# Redesigning a minibinder against a SWIM-type domain-containing protein

The target was a SWIM-type domain-containing protein.

Target sequence: MPKRIQRKRTKGWRMPENTVYVGRPTKWGNPYKVTAGKSCSCRSAGECDHMGLSYQDAVDLFKDRMERLKTLGRLDFDTDDLEGKDLACWCPLDQPCHADILLKLVNPPQGKAEG

Starting minibinder sequence: GLVFRLFDEVSGHWYEVRLEPEDDHTIVGAYRIDPRTRRRGELVAFAFLLPEPDDATLDEYRQLGGSQQPFVPVTLALPVDYEDVARRVVRRAQ

The predicted pose of the binder on its target:
Amino acid sequence: MPKRIQRKRTKGWRMPENTVYVGRPTKWGNPYKVTAGKSCSCRSAGECDHMGLSYQDAVDLFKDRMERLKTLGRLDFDTDDLEGKDLACWCPLDQPCHADILLKLVNPPQGKAEG
Amino acid sequence: GLVFRLFDEVSGHWYEVRLEPEDDHTIVGAYRIDPRTRRRGELVAFAFLLPEPDDATLDEYRQLGGSQQPFVPVTLALPVDYEDVARRVVRRAQ
Repeated sequence: MPKRIQRKRTKGWRMPENTVYVGRPTKWGNPYKVTAGKSCSCRSAGECDHMGLSYQDAVDLFKDRMERLKTLGRLDFDTDDLEGKDLACWCPLDQPCHADILLKLVNPPQGKAEG
Repeated sequence: GLVFRLFDEVSGHWYEVRLEPEDDHTIVGAYRIDPRTRRRGELVAFAFLLPEPDDATLDEYRQLGGSQQPFVPVTLALPVDYEDVARRVVRRAQ
């Protein structure tokens, strides 16, 4: 089964075969940045209500976006480009990642095709 | 982040190169310029720059231009000659 891979910066790390990087700046990247625990740079303190996005918040927003675009027939990529491939991103494997959403989207369970 | 345009004599095309800082790396993206509209087109290649390189990162930098895939990311160290990095990233799109 296709799985999520963490791209690493450690010595000797290489992208595995049959793996596609799906983070920014690619078209598969999650536009919702994780910002939890980061300082807000807004100058209008009384009007700033920035809430940091957690890993889960960013993934939930990405999931909602992907479901909406698929329903509208407006996905901007061909799912065949990712089907059956491991998907890589910088996200730690113990954190939620938009790549998990992509894996489910492009590798649907068998028997879910038009019945 | 930093944005500039360069001409690649090998491909004969203009490119817009963008450097976008992220929390722990900088993304270098190269976009082909549409010669009719003179606007930024699709992403054709990219790389990552790291502030503190290790030996593997330096080896990836030395191998830029030899990759077979325009979207296979490589990781590069900062500080670097950004124009040289941009040319190498553009060459990967070829």

Every structure and every effect on binding described here was computed rather than measured.

## The surface facing target Arg24 and Pro25

The first variant combined Tyr31Gln with Glu52Leu and was a poorer predicted binder than the starting design. Binder Tyr31, on strand 3, had only grazed target Pro25, while Glu52, on strand 4, had no lasting partner. The variant could not be placed reliably on the target, and those sparse contacts did not explain the loss. The starting design remained the current lead.

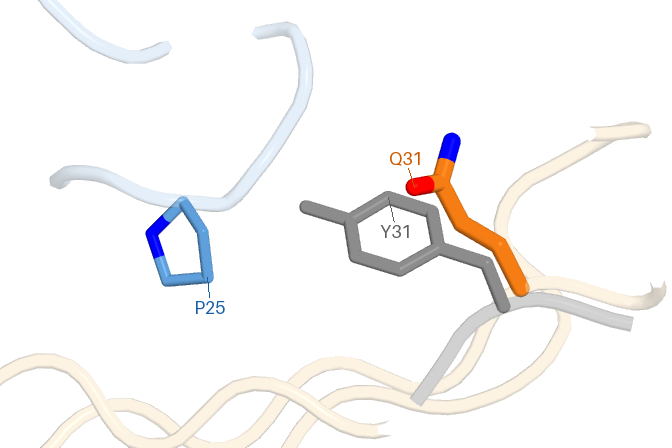
Tyr31Gln near target Pro25, overlaid on the earlier pose, with the old side chain gray, the new one orange and the target blue. Each close-up shows one of several predicted models, with close polar atoms joined by dashes; the discussion ignores those that don't recur across predictions.

With Ile27Arg and Asp55Glu, predicted binding was weaker. Binder Ile27, on strand 3, had rested against target Arg24 and Pro25, whereas Asp55, on strand 5, made no persistent contact. No dependable complex emerged. Placing a positive charge beside a target arginine was the likelier problem, although the two mutations were not separated.

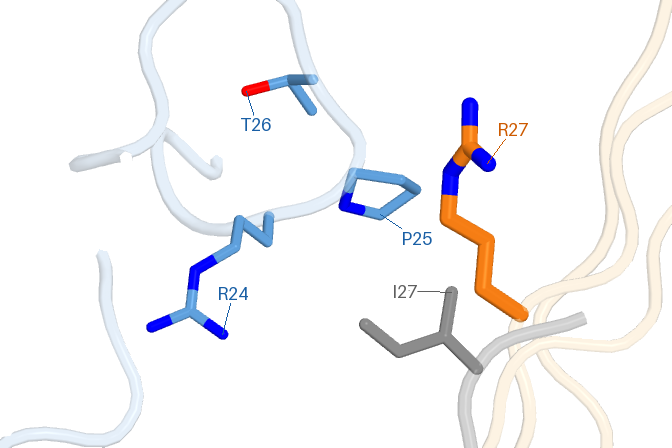
Ile27Arg overlaid on the earlier pose, beside target Arg24, Pro25 and Thr26.

The loop mutations Glu42Arg and Ala77Pro came out behind in the prediction. Neither binder residue had consistently touched the target, and the variant's position was uncertain, so the contacts offered no explanation. A charge reversal near a basic surface, or a loop constrained by proline, might have been responsible.

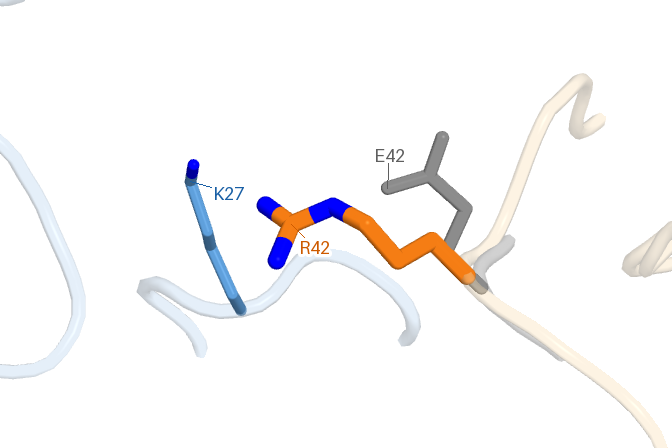
Glu42Arg near target Lys27, superimposed on the earlier pose.

Asp24Gln together with Phe46Asp was predicted to weaken binding. Binder Phe46, on strand 4, had covered target Tyr21, Pro25 and Thr26, while loop residue Asp24 merely brushed target Arg9. The new contacts could not be established. Aspartate is short and costly to remove from water, so it was probably a poor substitute for a ring lying against tyrosine and proline.

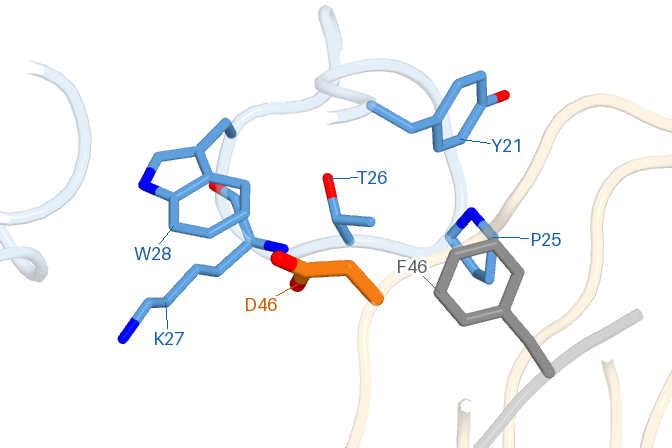
Phe46Asp overlaid on the earlier pose, with target Tyr21, Pro25, Thr26, Lys27 and Trp28.

The variant carrying Glu22Arg and Leu43Lys was a poorer predicted binder. In the binder's loops, Glu22 had formed a salt bridge with target Arg24, and Leu43 had leaned on target Pro25. Although no reliable arrangement was found, the chemistry suggested two costs: an attractive charge pair became a repulsive one, and a nonpolar contact residue acquired a charge.

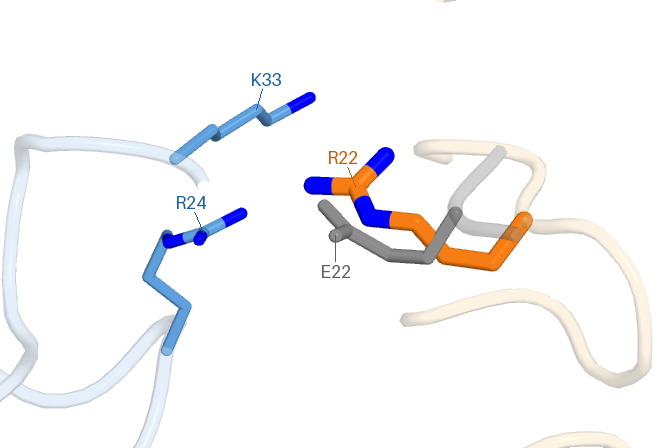
Glu22Arg with target Arg24 and Lys33, shown in the earlier pose.

Predicted binding was weaker with Ile27Leu and Phe46Glu. Both original binder side chains had met target Pro25, and the variant had no well-defined placement. Leucine preserved nonpolar character while altering shape, whereas glutamate replaced an aromatic ring with a charge. Both acids tried at position 46 thus accompanied a loss, consistent with a need for nonpolar surface there, though neither was tested alone.

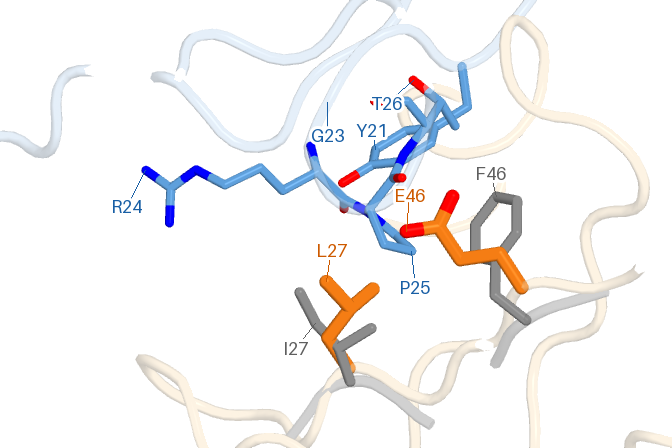
Phe46Glu and Ile27Leu overlaid on the earlier pose, near target Tyr21, Arg24, Pro25 and Thr26.

## The edges near target Trp90 and Lys11

His25Arg and Gln63Arg, again made in the starting design, were computed to be unfavorable. Binder His25, in a loop, had lain against target Trp90, while Gln63, on strand 5, had no regular partner. Arginine can associate with tryptophan rings, but no trustworthy complex supported that here. Losing the compact histidine ring, or bringing more positive charge to a basic surface, may have hurt.

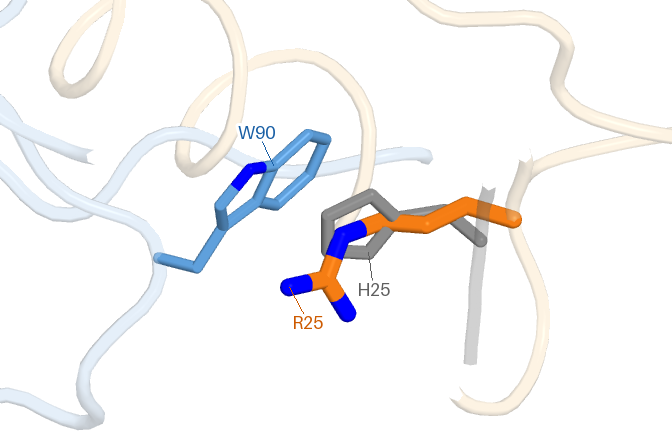
His25Arg beside target Trp90, superimposed on the earlier pose.

Glu52Leu paired with Gly65Asp gave a far better predicted binder. On strand 4, the binder's new Leu52 packed against target Lys11, whose long hydrocarbon stem can accommodate a nonpolar neighbor. Loop residue Asp65 lightly touched target Lys27, Trp28 and Asp81. Neither original residue had held a steady contact. The binder also shifted, so that its Asp59 formed a salt bridge with target Arg7 and its Tyr61 both packed against and hydrogen-bonded to that arginine.

These indirect gains may have mattered more than the mutated side chains' own contacts. Glu52Leu had already appeared in a losing variant, and Gly65Asp was never tried alone, so neither could take sole credit. Both were carried forward in what became the current lead.

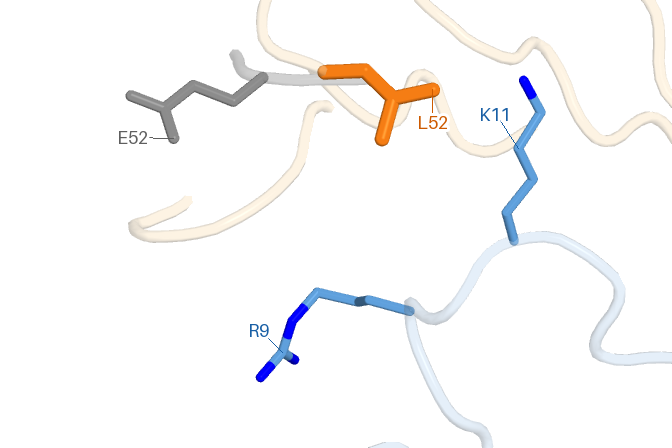
Glu52Leu with target Arg9 and Lys11.

## The sheet over target Pro25, Tyr21 and Arg7

Adding Ile27Trp and Tyr31Met to the current lead made predicted binding much weaker. On binder strand 3, Ile27 had still fitted against target Arg24 and Pro25, with Tyr31 at the fringe of that proline. The variant could not be positioned with confidence, but tryptophan may have been too bulky. Arginine, leucine and tryptophan at position 27 had now all appeared in losing pairs, suggesting that the branched shape of isoleucine mattered as well as its hydrophobicity.

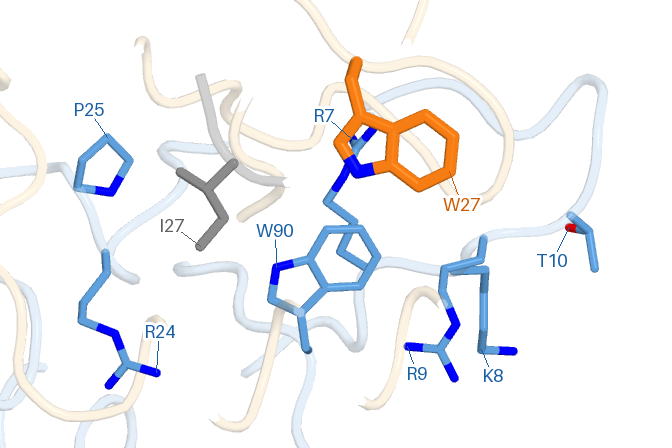
Ile27Trp overlaid on the earlier pose, among target residues including Arg7, Arg9, Arg24, Pro25 and Trp90.

The Tyr61Asp and Gln68Met variant came out far behind in the prediction. Binder Tyr61, on strand 5, had hydrogen-bonded to target Arg7 and packed against Arg7 and Met15. Aspartate stayed against Arg7 and formed a salt bridge with it, but no longer reached Met15. On strand 6, binder Gln68 had contacted target Val20 and Tyr21 and hydrogen-bonded to the Tyr21 backbone. Methionine, which lacks the amide for that bond, kept no stable contact.

The binder moved, and its Glu22 gained a salt bridge with target Lys33. Apparently the new charge pairs could not repay the lost packing and hydrogen bonds.

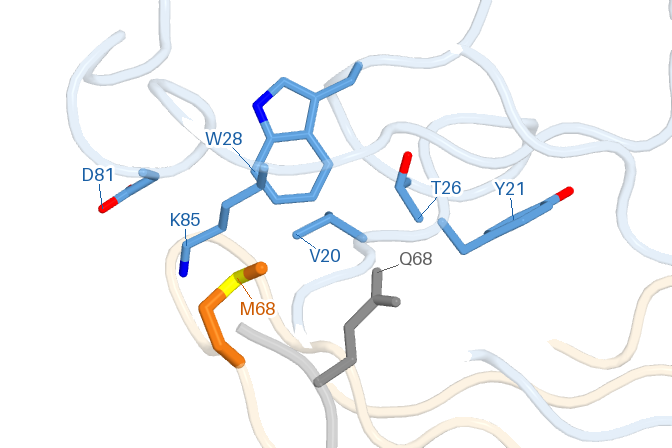
Gln68Met with target Val20, Tyr21, Thr26, Trp28, Asp81 and Lys85.

Leu43Tyr with Leu50Ala was computed to be strongly unfavorable. Binder loop residue Leu43 had sat against target Pro25 and Thr26, and Leu50, on strand 4, against target Arg9. With no reliable model of the variant complex, the cause remained an inference: tyrosine may have crowded one site while alanine fell short of the other.

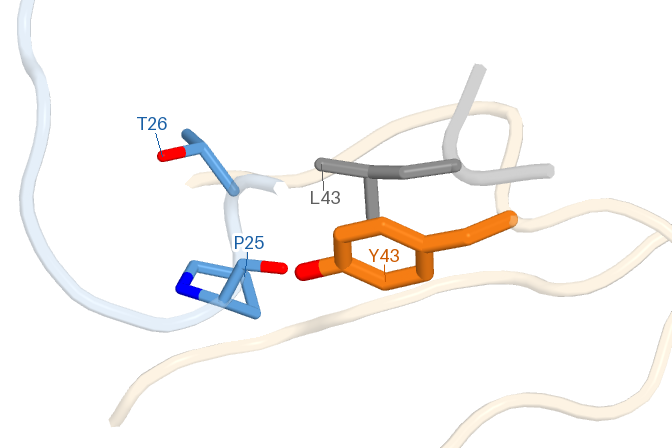
Leu43Tyr beside target Pro25 and Thr26, shown in the earlier pose.

Phe48Gln and Gln68Arg were predicted to weaken binding greatly. Binder Phe48, on strand 4, had nestled among target Arg7, Tyr21 and Trp90, where aromatic rings and a flat cationic group suit a phenyl ring. Glutamine offered less surface and more polarity. Arginine at binder position 68 may also have been too long to preserve the bond to the target Tyr21 backbone. The variant's own contacts were unresolved.

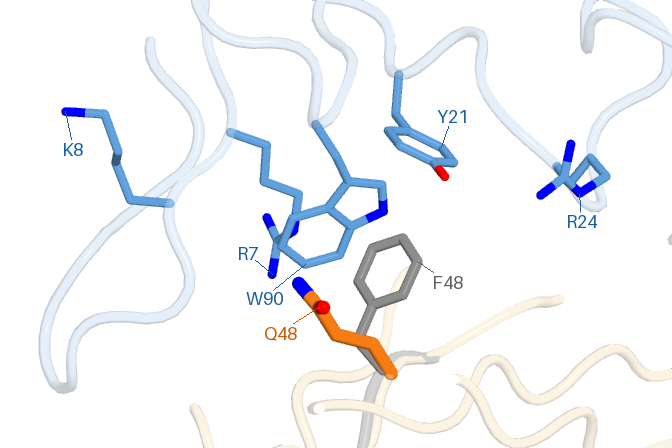
Phe48Gln overlaid on the earlier pose, with target Arg7, Lys8, Tyr21, Arg24 and Trp90.

Combining Phe48Val with Leu52Met produced a much poorer predicted binder. Both strand 4 positions stayed nonpolar, yet no convincing complex was obtained. Valine probably could not span target Arg7, Tyr21 and Trp90 as phenylalanine had, which would make size and shape important at position 48. An effect of methionine on the contact with target Lys11 could not be excluded.

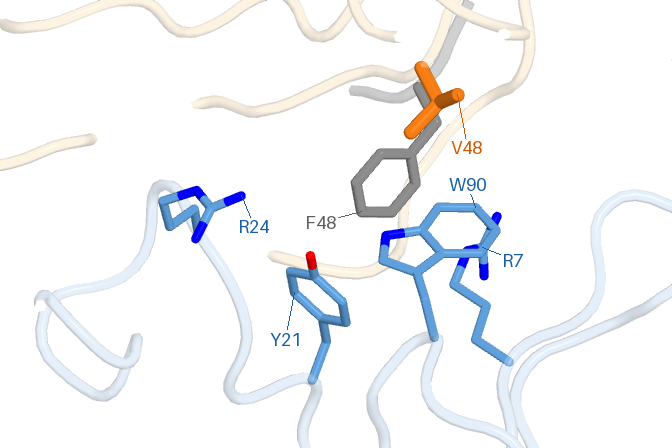
Phe48Val among target Arg7, Tyr21, Arg24 and Trp90, superimposed on the earlier pose.

## The rim around target Arg9

Leu52Ser and Val72Pro came out ahead of the current lead in the prediction. Binder Ser52 gave up the packing against target Lys11, and loop position 72 had no consistent contact before or after. The gains lay elsewhere: binder Asp24 and Pro51 made backbone hydrogen bonds to target Arg9, and binder Leu50 reached target Trp90. Binder Tyr61 lost its packing against target Arg7 but kept the hydrogen bond.

A smaller side chain at position 52 or a stiffer loop at position 72 may have let the binder settle around Arg9. Either way, the leucine contact was dispensable in this setting. This variant, which retained Asp65, became the current lead.

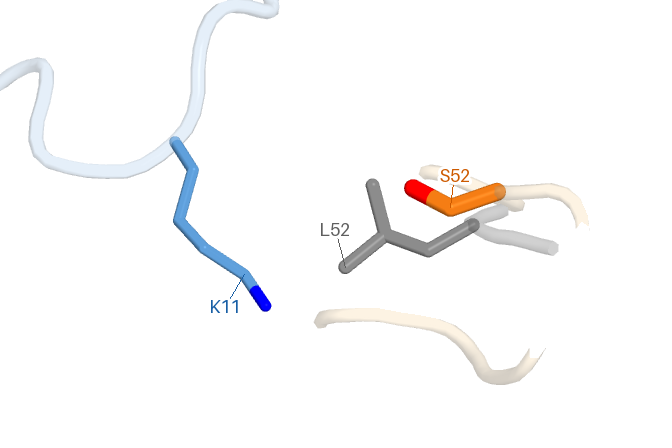
Leu52Ser near target Lys11.

After the loop mutations His25Met and Gly66Gln, predicted binding was weaker. Binder His25 had both packed against and hydrogen-bonded to target Trp90, and methionine preserved only the packing. Binder Gly66 had made a backbone hydrogen bond to target Lys85 that glutamine lost, perhaps because the loop relied on glycine's conformational freedom. The binder also shifted, losing both backbone bonds to target Arg9 and the packing of Asp24 against it.

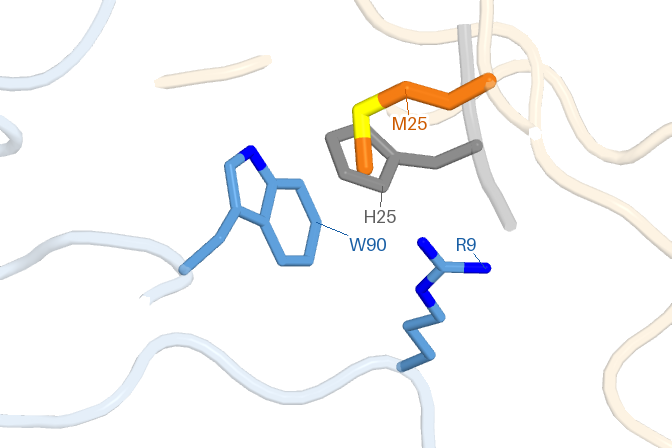
His25Met with target Arg9 and Trp90.

Asp24Ile with Phe48Gly was computed to be highly unfavorable. In the current lead, binder Asp24 engaged target Arg9 through a salt bridge, packing and a backbone hydrogen bond, and isoleucine could not supply its charge. Glycine removed the ring that had met target Arg7, Tyr21 and Trp90, and may have loosened strand 4. The variant had no credible placement, and either mutation could have accounted for the loss.

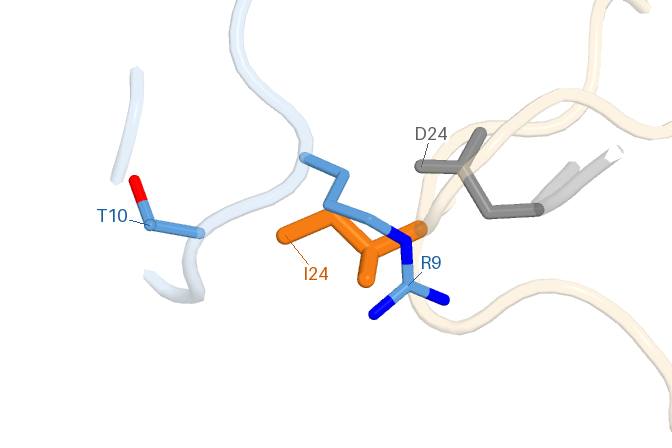
Asp24Ile overlaid on the earlier pose, beside target Arg9 and Thr10.

## The interface as a whole

The best design carried Glu52Ser, Gly65Asp and Val72Pro relative to the start, and its predicted binding was far stronger, with a confidently modelled interface.

Final sequence: GLVFRLFDEVSGHWYEVRLEPEDDHTIVGAYRIDPRTRRRGELVAFAFLLPSPDDATLDEYRQLDGSQQPFPPVTLALPVDYEDVARRVVRRAQ

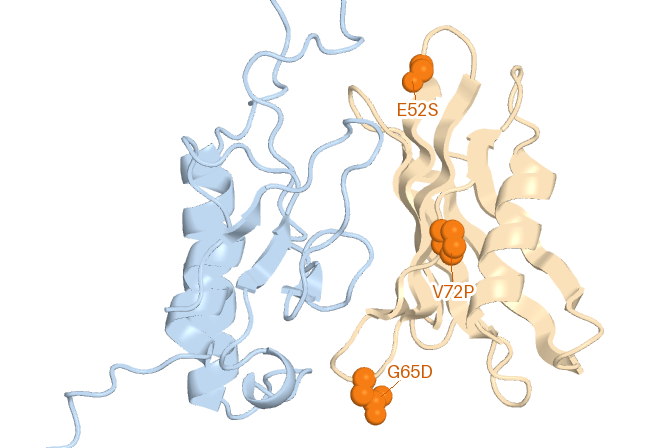
The final complex, with the target pale blue, the binder pale orange and the side chains that differ from the start as orange spheres.

The predictions favored a nonpolar center on the binder: aromatic Phe48 among target Arg7, Tyr21 and Trp90, aromatic Phe46 over target Tyr21 and Pro25, aliphatic Ile27 and Leu43 around that proline, and Leu50 against target Arg9 and Trp90. Around this center they favored acids, with binder Glu22, Asp23, Asp24, Asp55 and Asp59 pairing with target Arg24, Lys38, Arg9, Lys11 and Arg7, respectively. Hydrogen bonds joined binder His25, Tyr61 and Gln68 to target Trp90, Arg7 and the Tyr21 backbone, supplemented by backbone bonds from binder Asp24, Pro51 and Gly66. The retained mutations appeared to help indirectly, by adjusting how these groups met the target.

Because mutations came in pairs, each single-position preference remained an inference. Taken together, the predictions argued against adding positive charge, shrinking or charging the central phenylalanines, reshaping the aliphatic contacts around target Pro25, and exchanging hydrogen-bonding side chains for nonpolar ones.